# Paired substitutions in a minibinder against a Telluria antitoxin-like protein

The target was the antitoxin Xre/MbcA/ParS-like toxin-binding domain-containing protein from the Telluria group.

Target sequence: MTDKSRTGTGAPRSPRTAPPDPASQAKPASFAELMRLSGGSDAVDAIRIGFPAGMIKDAGIYFGVPAQRIRSIARLPETTAHTLVKRGALMDAAASERMWRLADLMSLAQEIFDDEEAAKAWLRTPNLTFHDTAPMDYLDTEPGAIAVRQVLNAIATGGAL

Starting binder sequence: MVSYEEMLRLAEAQLKRVTELMERAKRKGKGPEARRRVRRWENILEYFEEQRRKLRELIREER

A model of the two together, with the target as the first chain:
Amino acid sequence: MTDKSRTGTGAPRSPRTAPPDPASQAKPASFAELMRLSGGSDAVDAIRIGFPAGMIKDAGIYFGVPAQRIRSIARLPETTAHTLVKRGALMDAAASERMWRLADLMSLAQEIFDDEEAAKAWLRTPNLTFHDTAPMDYLDTEPGAIAVRQVLNAIATGGAL
Amino acid sequence: MVSYEEMLRLAEAQLKRVTELMERAKRKGKGPEARRRVRRWENILEYFEEQRRKLRELIREER
């Protein structure tokens, strides 16, 4: 998509809600940028717009895992992801929300462990708390994301697990 | 499919990393915020130590 000389002089295209505030202009291009995205209305607007499909591969590189593992978390079939990347297109809101969950929980883990590499390793590594699966593989569902958050908080406070 | 031995190896790598971070923080910090950070890492260390203990038991129980 070539964007030439667009200054926002026209009416917004059919918005689902009231015109977006300036936060809707935040368009993370990388997983690292997504991790820095503020929550609340910033995240809601960005998810509704959608993230670049290339973010799947970028997240795989970031965590040191195969892209198919990230596609599984985002629930984005390989053929769909391939087509979207080839066209420079955005993934839909559902897949974008799952990518946001991964970024959000990575940010929380990084805050708790106070070490980026330790946080990455914890998220991608199977453990007994998650029934021999990795915490990141729980993030394709909301109850899974809640479980990961609860475990991280318990680890930080010395709570029972 | 990840074996218990592989999970143990990964847990031991995490223990080593967290231990290094905690020891660095103890040498550098004084005051309440530093103690809170060390306490958090102590909690994290206990978590990984328990994982290691349980995995060692599971491996020993396999034939």

All structures and effects on binding described here were computed, not measured.

## 1. L10Q + Q14N

L10Q + Q14N was predicted to bind worse than the starting binder, which remained the reference. In binder helix 1, Gln10 still lay against target Thr125, but the shorter Asn14 scarcely reached target Ala121. Reduced reach and the loss of leucine's nonpolar surface may both have contributed.

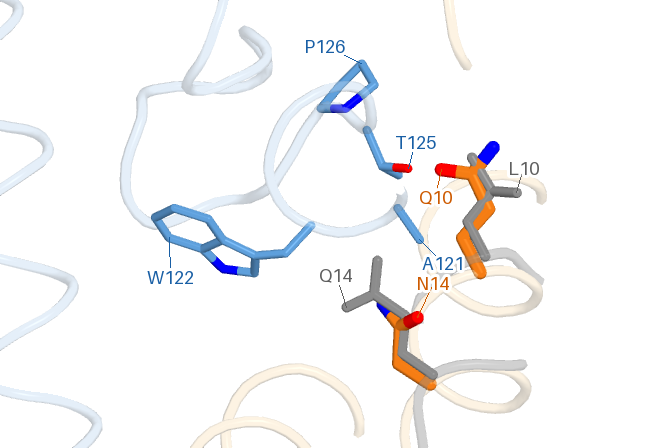
L10Q + Q14N near target Ala121 and Thr125, with old side chains gray, new ones orange and target residues blue. Only one of the repeated predictions is pictured each time, with dashes for its possible hydrogen bonds; some don't hold up in repeat predictions, and the text doesn't count them.

## 2. Q51R + L58V

Q51R + L58V was predicted to impair binding severely. In binder helix 2, Gln51 had hydrogen-bonded to target Thr129 and the Leu128 backbone, whereas Arg51 only rested against target Asn127. The smaller Val58 nearly lost target Leu128, and binder Tyr47 switched its hydrogen bond from target Thr129 to Trp122. Together, these shifts suggested a poorer fit to the target loop.

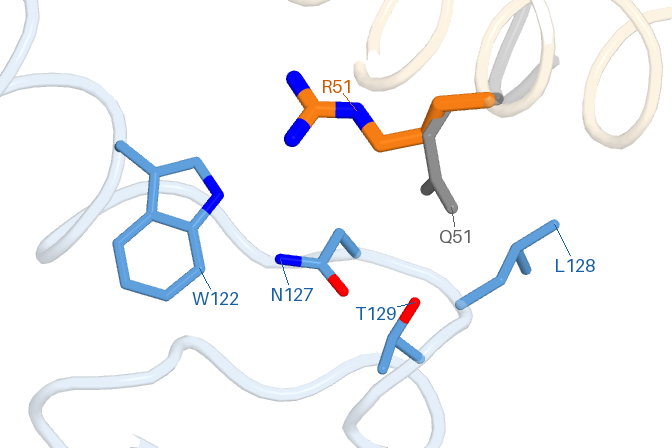
Q51R beside target Asn127, Leu128 and Thr129.

## 3. Y47F + K54Q

Y47F + K54Q was predicted to improve binding and became the reference. Lacking the hydroxyl, binder Phe47 gave up the hydrogen bond to target Thr129 but stayed against target Ile155 and Leu161. Binder Gln54 retained contact with target Leu128, which binder Gln51 now also packed against. Removing a charge beside this leucine may have helped, although neither change was tested alone.

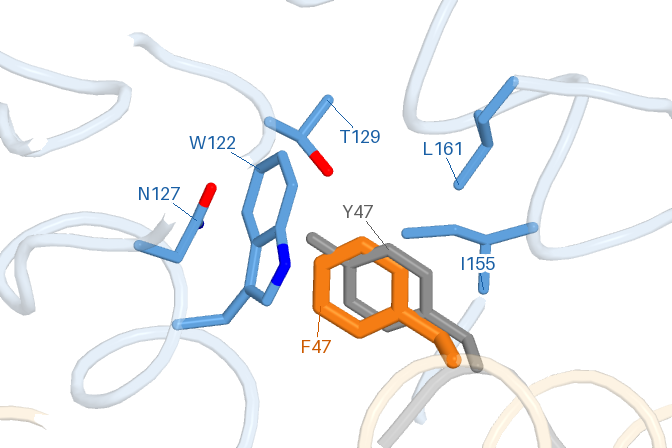
Y47F among target Thr129, Ile155 and Leu161.

## 4. M7F + R17D

M7F + R17D greatly underperformed the reference in silico. In binder helix 1, Phe7 touched target Pro126 and Asp132 but lost the flexible methionine's contacts with Asn127 and Leu128. Binder Asp17 abolished the salt bridge to target Asp115 and probably brought like charges near each other.

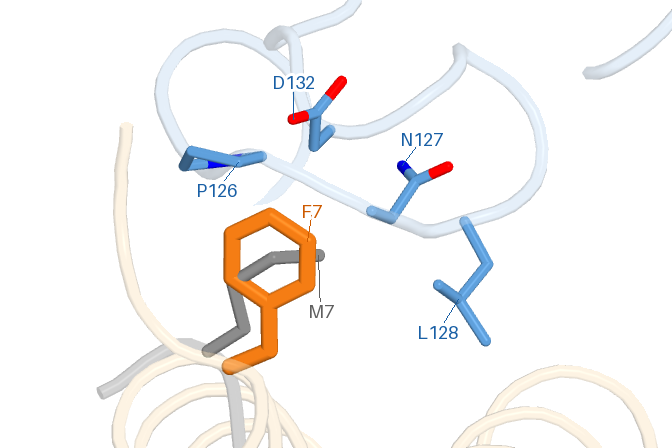
M7F near target Pro126, Asn127, Leu128 and Asp132.

## 5. L10S + R40A

L10S + R40A was predicted to destabilize the complex. Binder Ser10 only grazed target Thr125, and Ala40, in helix 2, lost arginine's packing and backbone hydrogen bond with target Ile112. Binder Arg37 bonded to that backbone instead, apparently without making up for the two truncations.

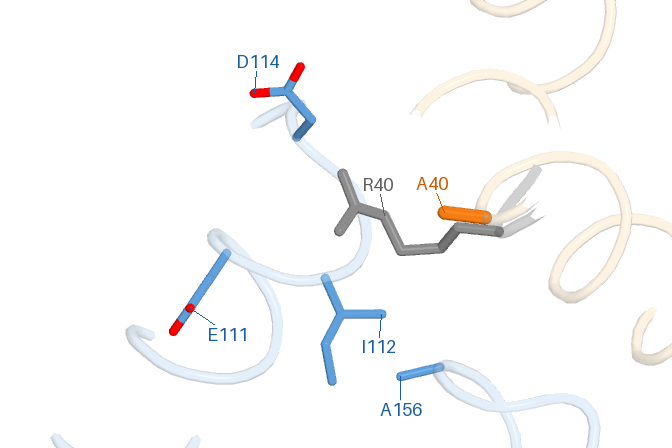
R40A near target Ile112 and Ala156.

## 6. W41Y + F47W

W41Y + F47W outperformed the reference in silico and replaced it. In binder helix 2, Tyr41 kept its packing against target Phe113 and added a hydrogen bond to that residue's backbone. Binder Trp47 no longer contacted target Leu161 but spanned Trp122, Asn127 and Ile155 and restored the hydrogen bond to Thr129. Both new side chains combined an aromatic surface with a well-placed polar group, so either could have supplied the gain.

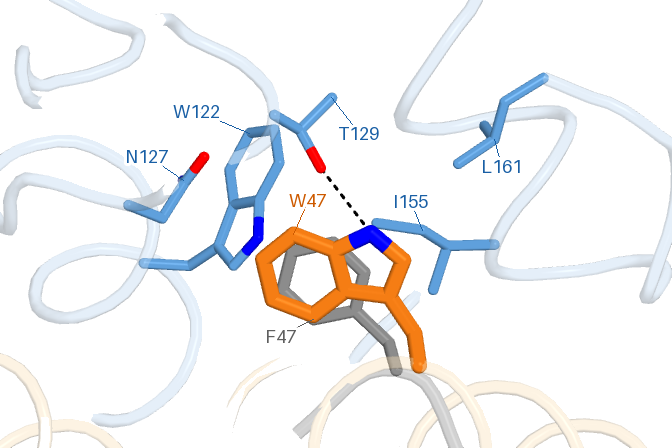
F47W among target Trp122, Asn127, Thr129 and Ile155.

## 7. R37N + Q51F

With R37N + Q51F, the design was predicted to bind much worse. Binder Asn37, short and neutral, lost the salt bridge from helix 2 to target Asp114. Binder Phe51 lay against target Asn127 and Leu128 but could not reproduce glutamine's hydrogen bonds, and the bond from binder Trp47 to target Thr129 also disappeared. Nonpolar contact seemed a poor substitute for these interactions.

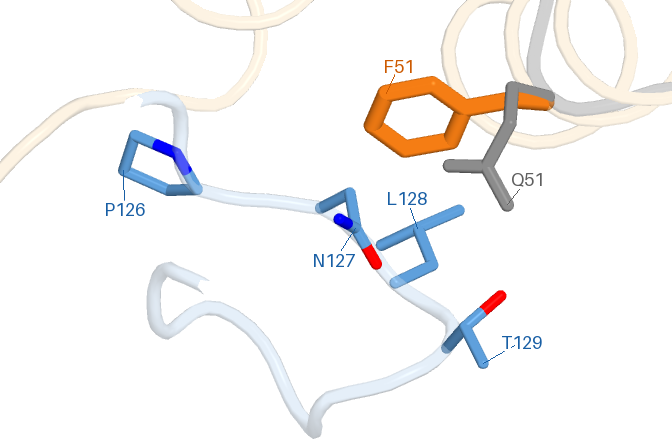
Q51F beside target Asn127, Leu128 and Thr129.

## 8. Q14W + R17Y

Q14W + R17Y was predicted to destabilize the complex strongly. Binder Trp14 extended beyond target Ala121 to Phe113, Ala118 and Trp122, while Tyr17 replaced the salt bridge to target Asp115 with a hydrogen bond. Elsewhere, binder Val18 left target Phe113, and binder Tyr4 lost its bond to target Asp132. The missing charge pair and disturbed contacts may have outweighed the added packing.

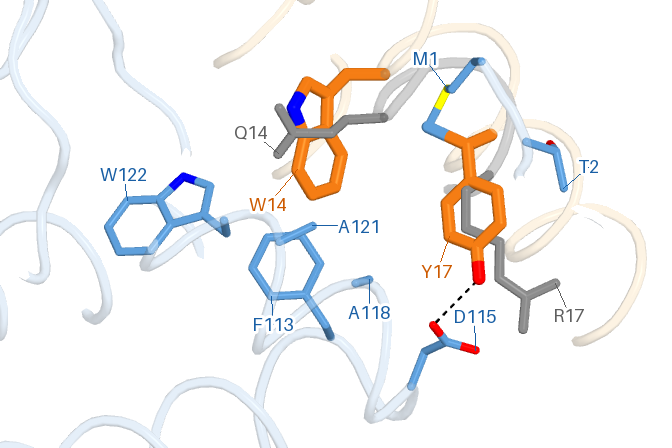
Q14W + R17Y near target Phe113, Asp115, Ala118, Ala121 and Trp122.

## 9. F48Y + Q51D

F48Y + Q51D underperformed in silico. In binder helix 2, Tyr48 kept target Trp122 but lost Phe113. Binder Asp51 still bonded to the target Leu128 backbone but not to Thr129, perhaps because it was shorter than glutamine and lacked its amide donor.

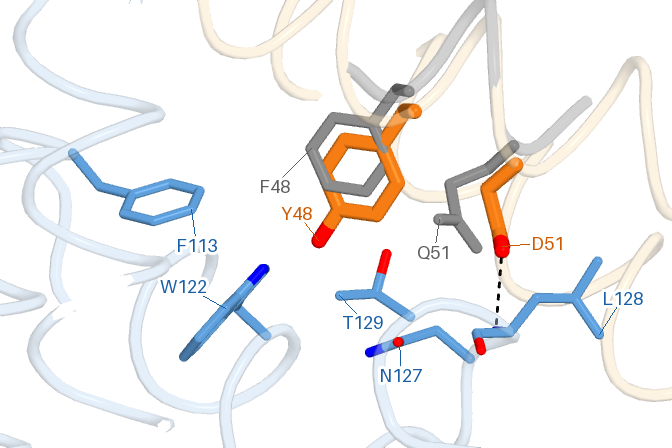
F48Y + Q51D near target Phe113, Trp122, Leu128 and Thr129.

## 10. F48M + L55M

F48M + L55M was predicted to bind about as well as the reference and was not carried forward. Binder Met48 lost target Trp122 and only brushed Phe113. Binder Met55 preserved leucine's contact with target Leu128, where binder Gln51 gained packing. Either the ring at position 48 was dispensable here or its loss was offset.

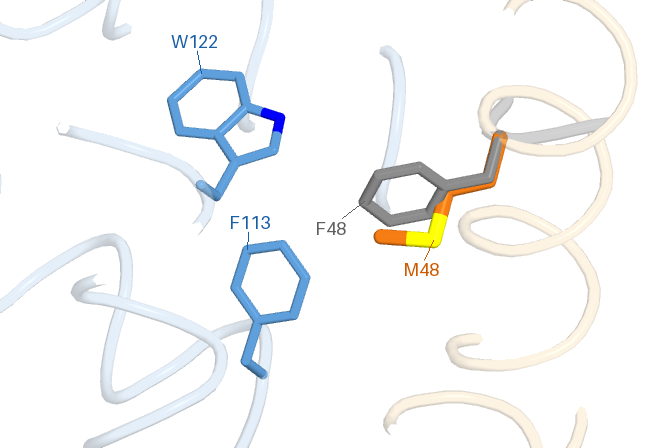
F48M beside target Phe113 and Trp122.

## 11. R40L + W47Q

R40L + W47Q was predicted to impair binding greatly. The binder could not be placed reliably on the target, so its new contacts were unknown. Plausible causes were removal of the group that bonded to the target Ile112 backbone and of the ring that covered target Trp122, Asn127 and Ile155.

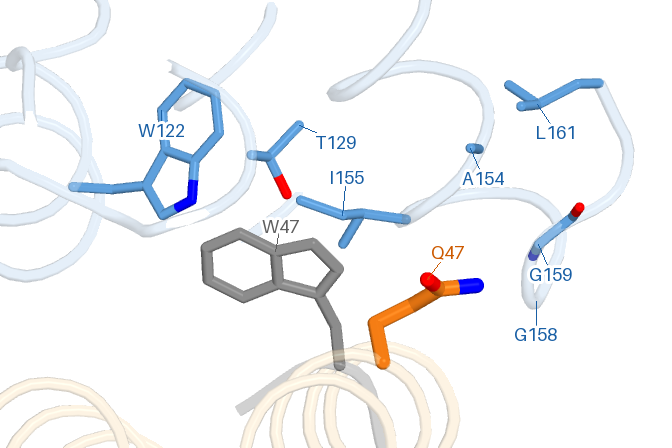
W47Q with target Trp122, Thr129 and Ile155.

## 12. L21N + I44M

The L21N + I44M design was predicted to bind worse. Binder Asn21, in helix 1, exchanged packing against target Asp115 for a hydrogen bond. Binder Met44, in helix 2, met target Ile112, Phe113 and Ile155 as isoleucine had. The contacts did not explain the decline.

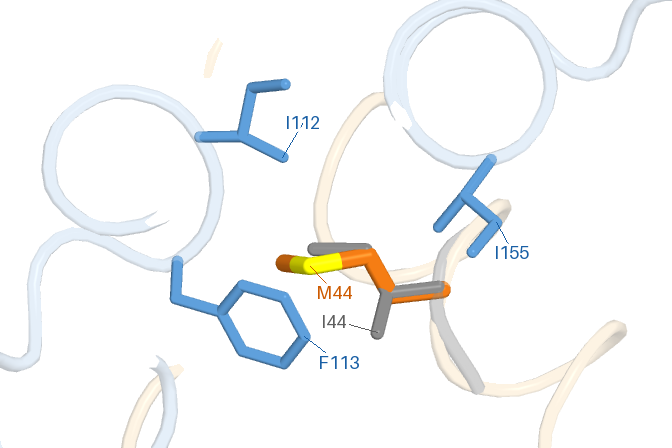
I44M among target Ile112, Phe113 and Ile155.

## 13. Q54M + L58H

Q54M + L58H left predicted binding essentially unchanged, and the reference was kept. Both residues, late in binder helix 2, still leaned on target Leu128, suggesting that this edge of the interface tolerated varied chemistry.

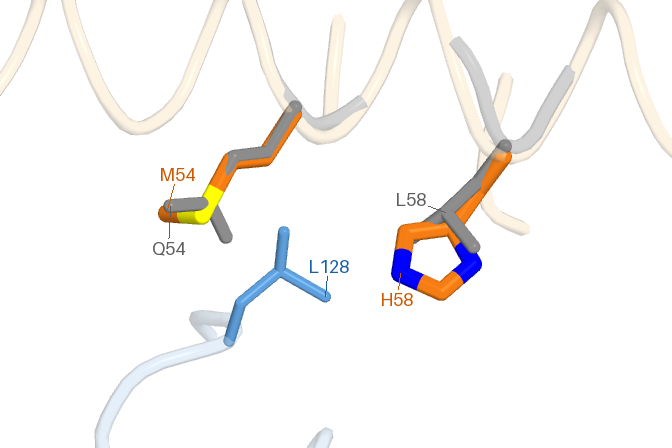
Q54M + L58H beside target Leu128.

## 14. R17I + I44Y

R17I + I44Y underperformed by a wide margin in silico. Binder Ile17 forfeited the salt bridge to target Asp115 and hardly reached Ala118. Binder Tyr44 kept isoleucine's partners and added hydrogen bonds to the target Ile112 and Phe113 backbones, but binder Val18 and Asn43 lost packing against target Phe113 and Ala156, respectively. The lost charge, the bulkier ring or both may have been responsible.

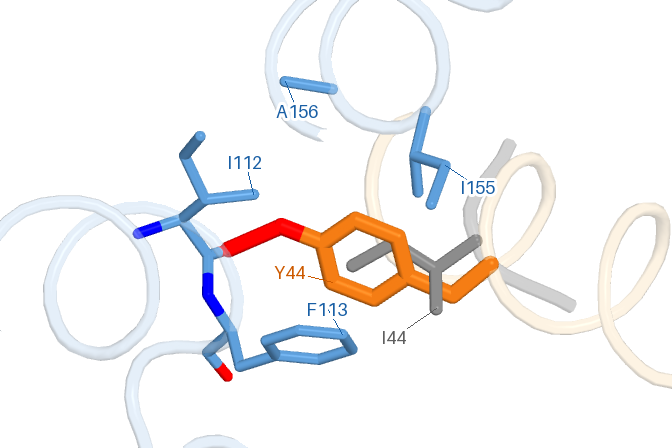
I44Y among target Ile112, Phe113, Ile155 and Ala156.

## 15. Y41N + F48I

Y41N + F48I was predicted to destabilize the complex. Neither new binder residue maintained contact with the target, whereas both original rings had touched target Phe113, with Tyr41 bonding to its backbone and Phe48 also meeting target Trp122. The smaller side chains probably fell short of this aromatic patch.

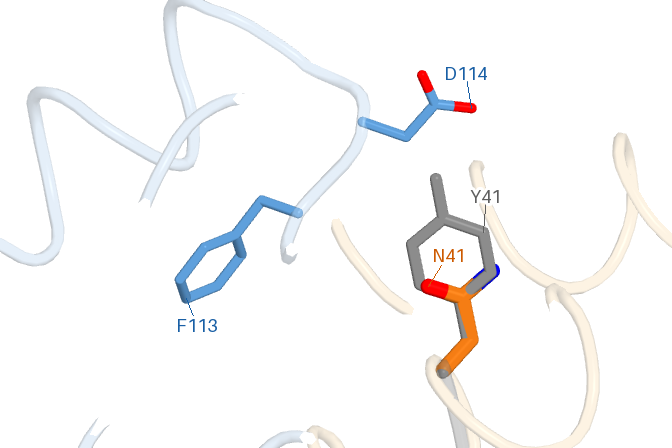
Y41N near target Phe113 and Asp114.

## 16. R17K + L21Y

R17K + L21Y was predicted to impair binding. Binder Lys17 preserved the salt bridge to target Asp115, and Tyr21 added a hydrogen bond to the same residue. However, target Phe113 lost its contact with binder Val18 and its backbone bond to binder Tyr41, which may have cost more than was gained.

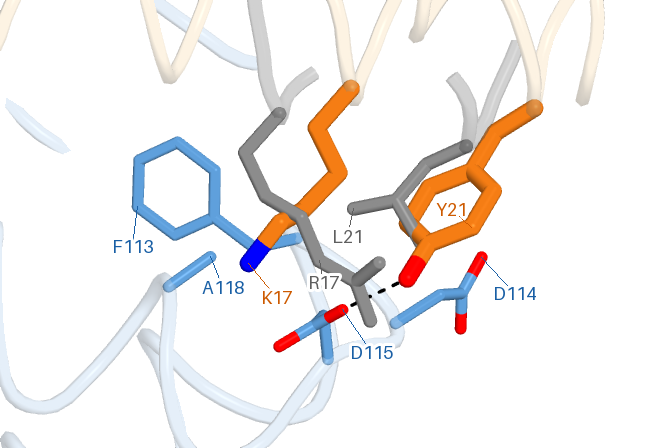
R17K + L21Y near target Phe113, Asp115 and Ala118.

## 17. Q14M + F48S

The Q14M + F48S design was predicted to bind far worse. No reliable binding arrangement emerged, so new contacts could not be assigned. A small polar serine at binder position 48 may have left target Phe113 and Trp122 uncovered, although replacing binder Gln14 beside target Ala121 could also have mattered.

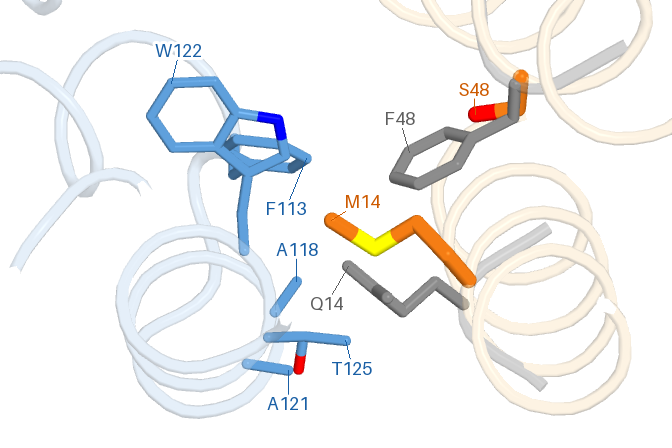
Q14M + F48S superimposed on the reference pose, with target Phe113, Ala121 and Trp122.

## Final design and target preferences

Design 6, carrying W41Y + Y47W + K54Q relative to the start, was the best overall. It was predicted to bind far better than the starting binder, with a confidently modelled interface.

Final binder sequence: MVSYEEMLRLAEAQLKRVTELMERAKRKGKGPEARRRVRRYENILEWFEEQRRQLRELIREER

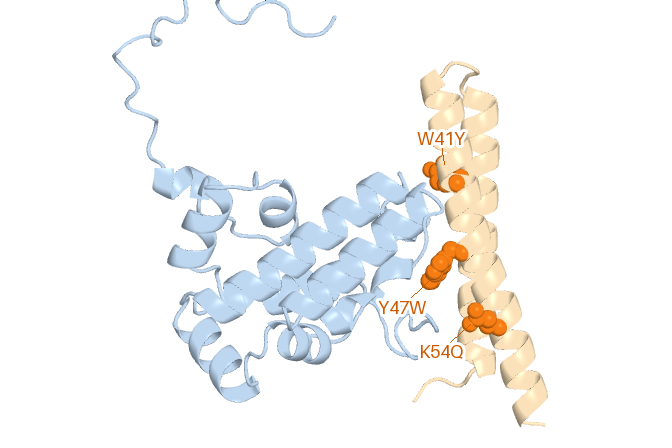
The final complex, with the target pale blue, the binder pale orange and side chains that differ from the start as orange spheres.

Because changes came in pairs, preferences at single positions remained inferences. The predictions favored a hydrophobic center on binder helix 2, with Ile44, Trp47 and Phe48 covering target Ile112, Phe113, Trp122 and Ile155. Aromatic residues that also formed hydrogen bonds, Tyr41 and Trp47, featured in the best design. Binder position 48 accepted methionine, whereas designs with tyrosine, isoleucine or serine there fared worse.

Around this center, the predictions favored binder Gln51 bonding to target Leu128 and Thr129, and binder Arg17, Arg37 and Arg40 engaging target Asp115, Asp114 and the Ile112 backbone, respectively. Every design that replaced Arg17 or Gln51 underperformed. Retaining binder Met7, Leu10, Gln14 and Leu21 was also favored, while positions 54, 55 and 58 allowed variation around target Leu128.

The predictions argued against shortening central side chains, removing the positive charge facing target Asp115, and adding bulky rings or new hydrogen bonds at the expense of existing contacts.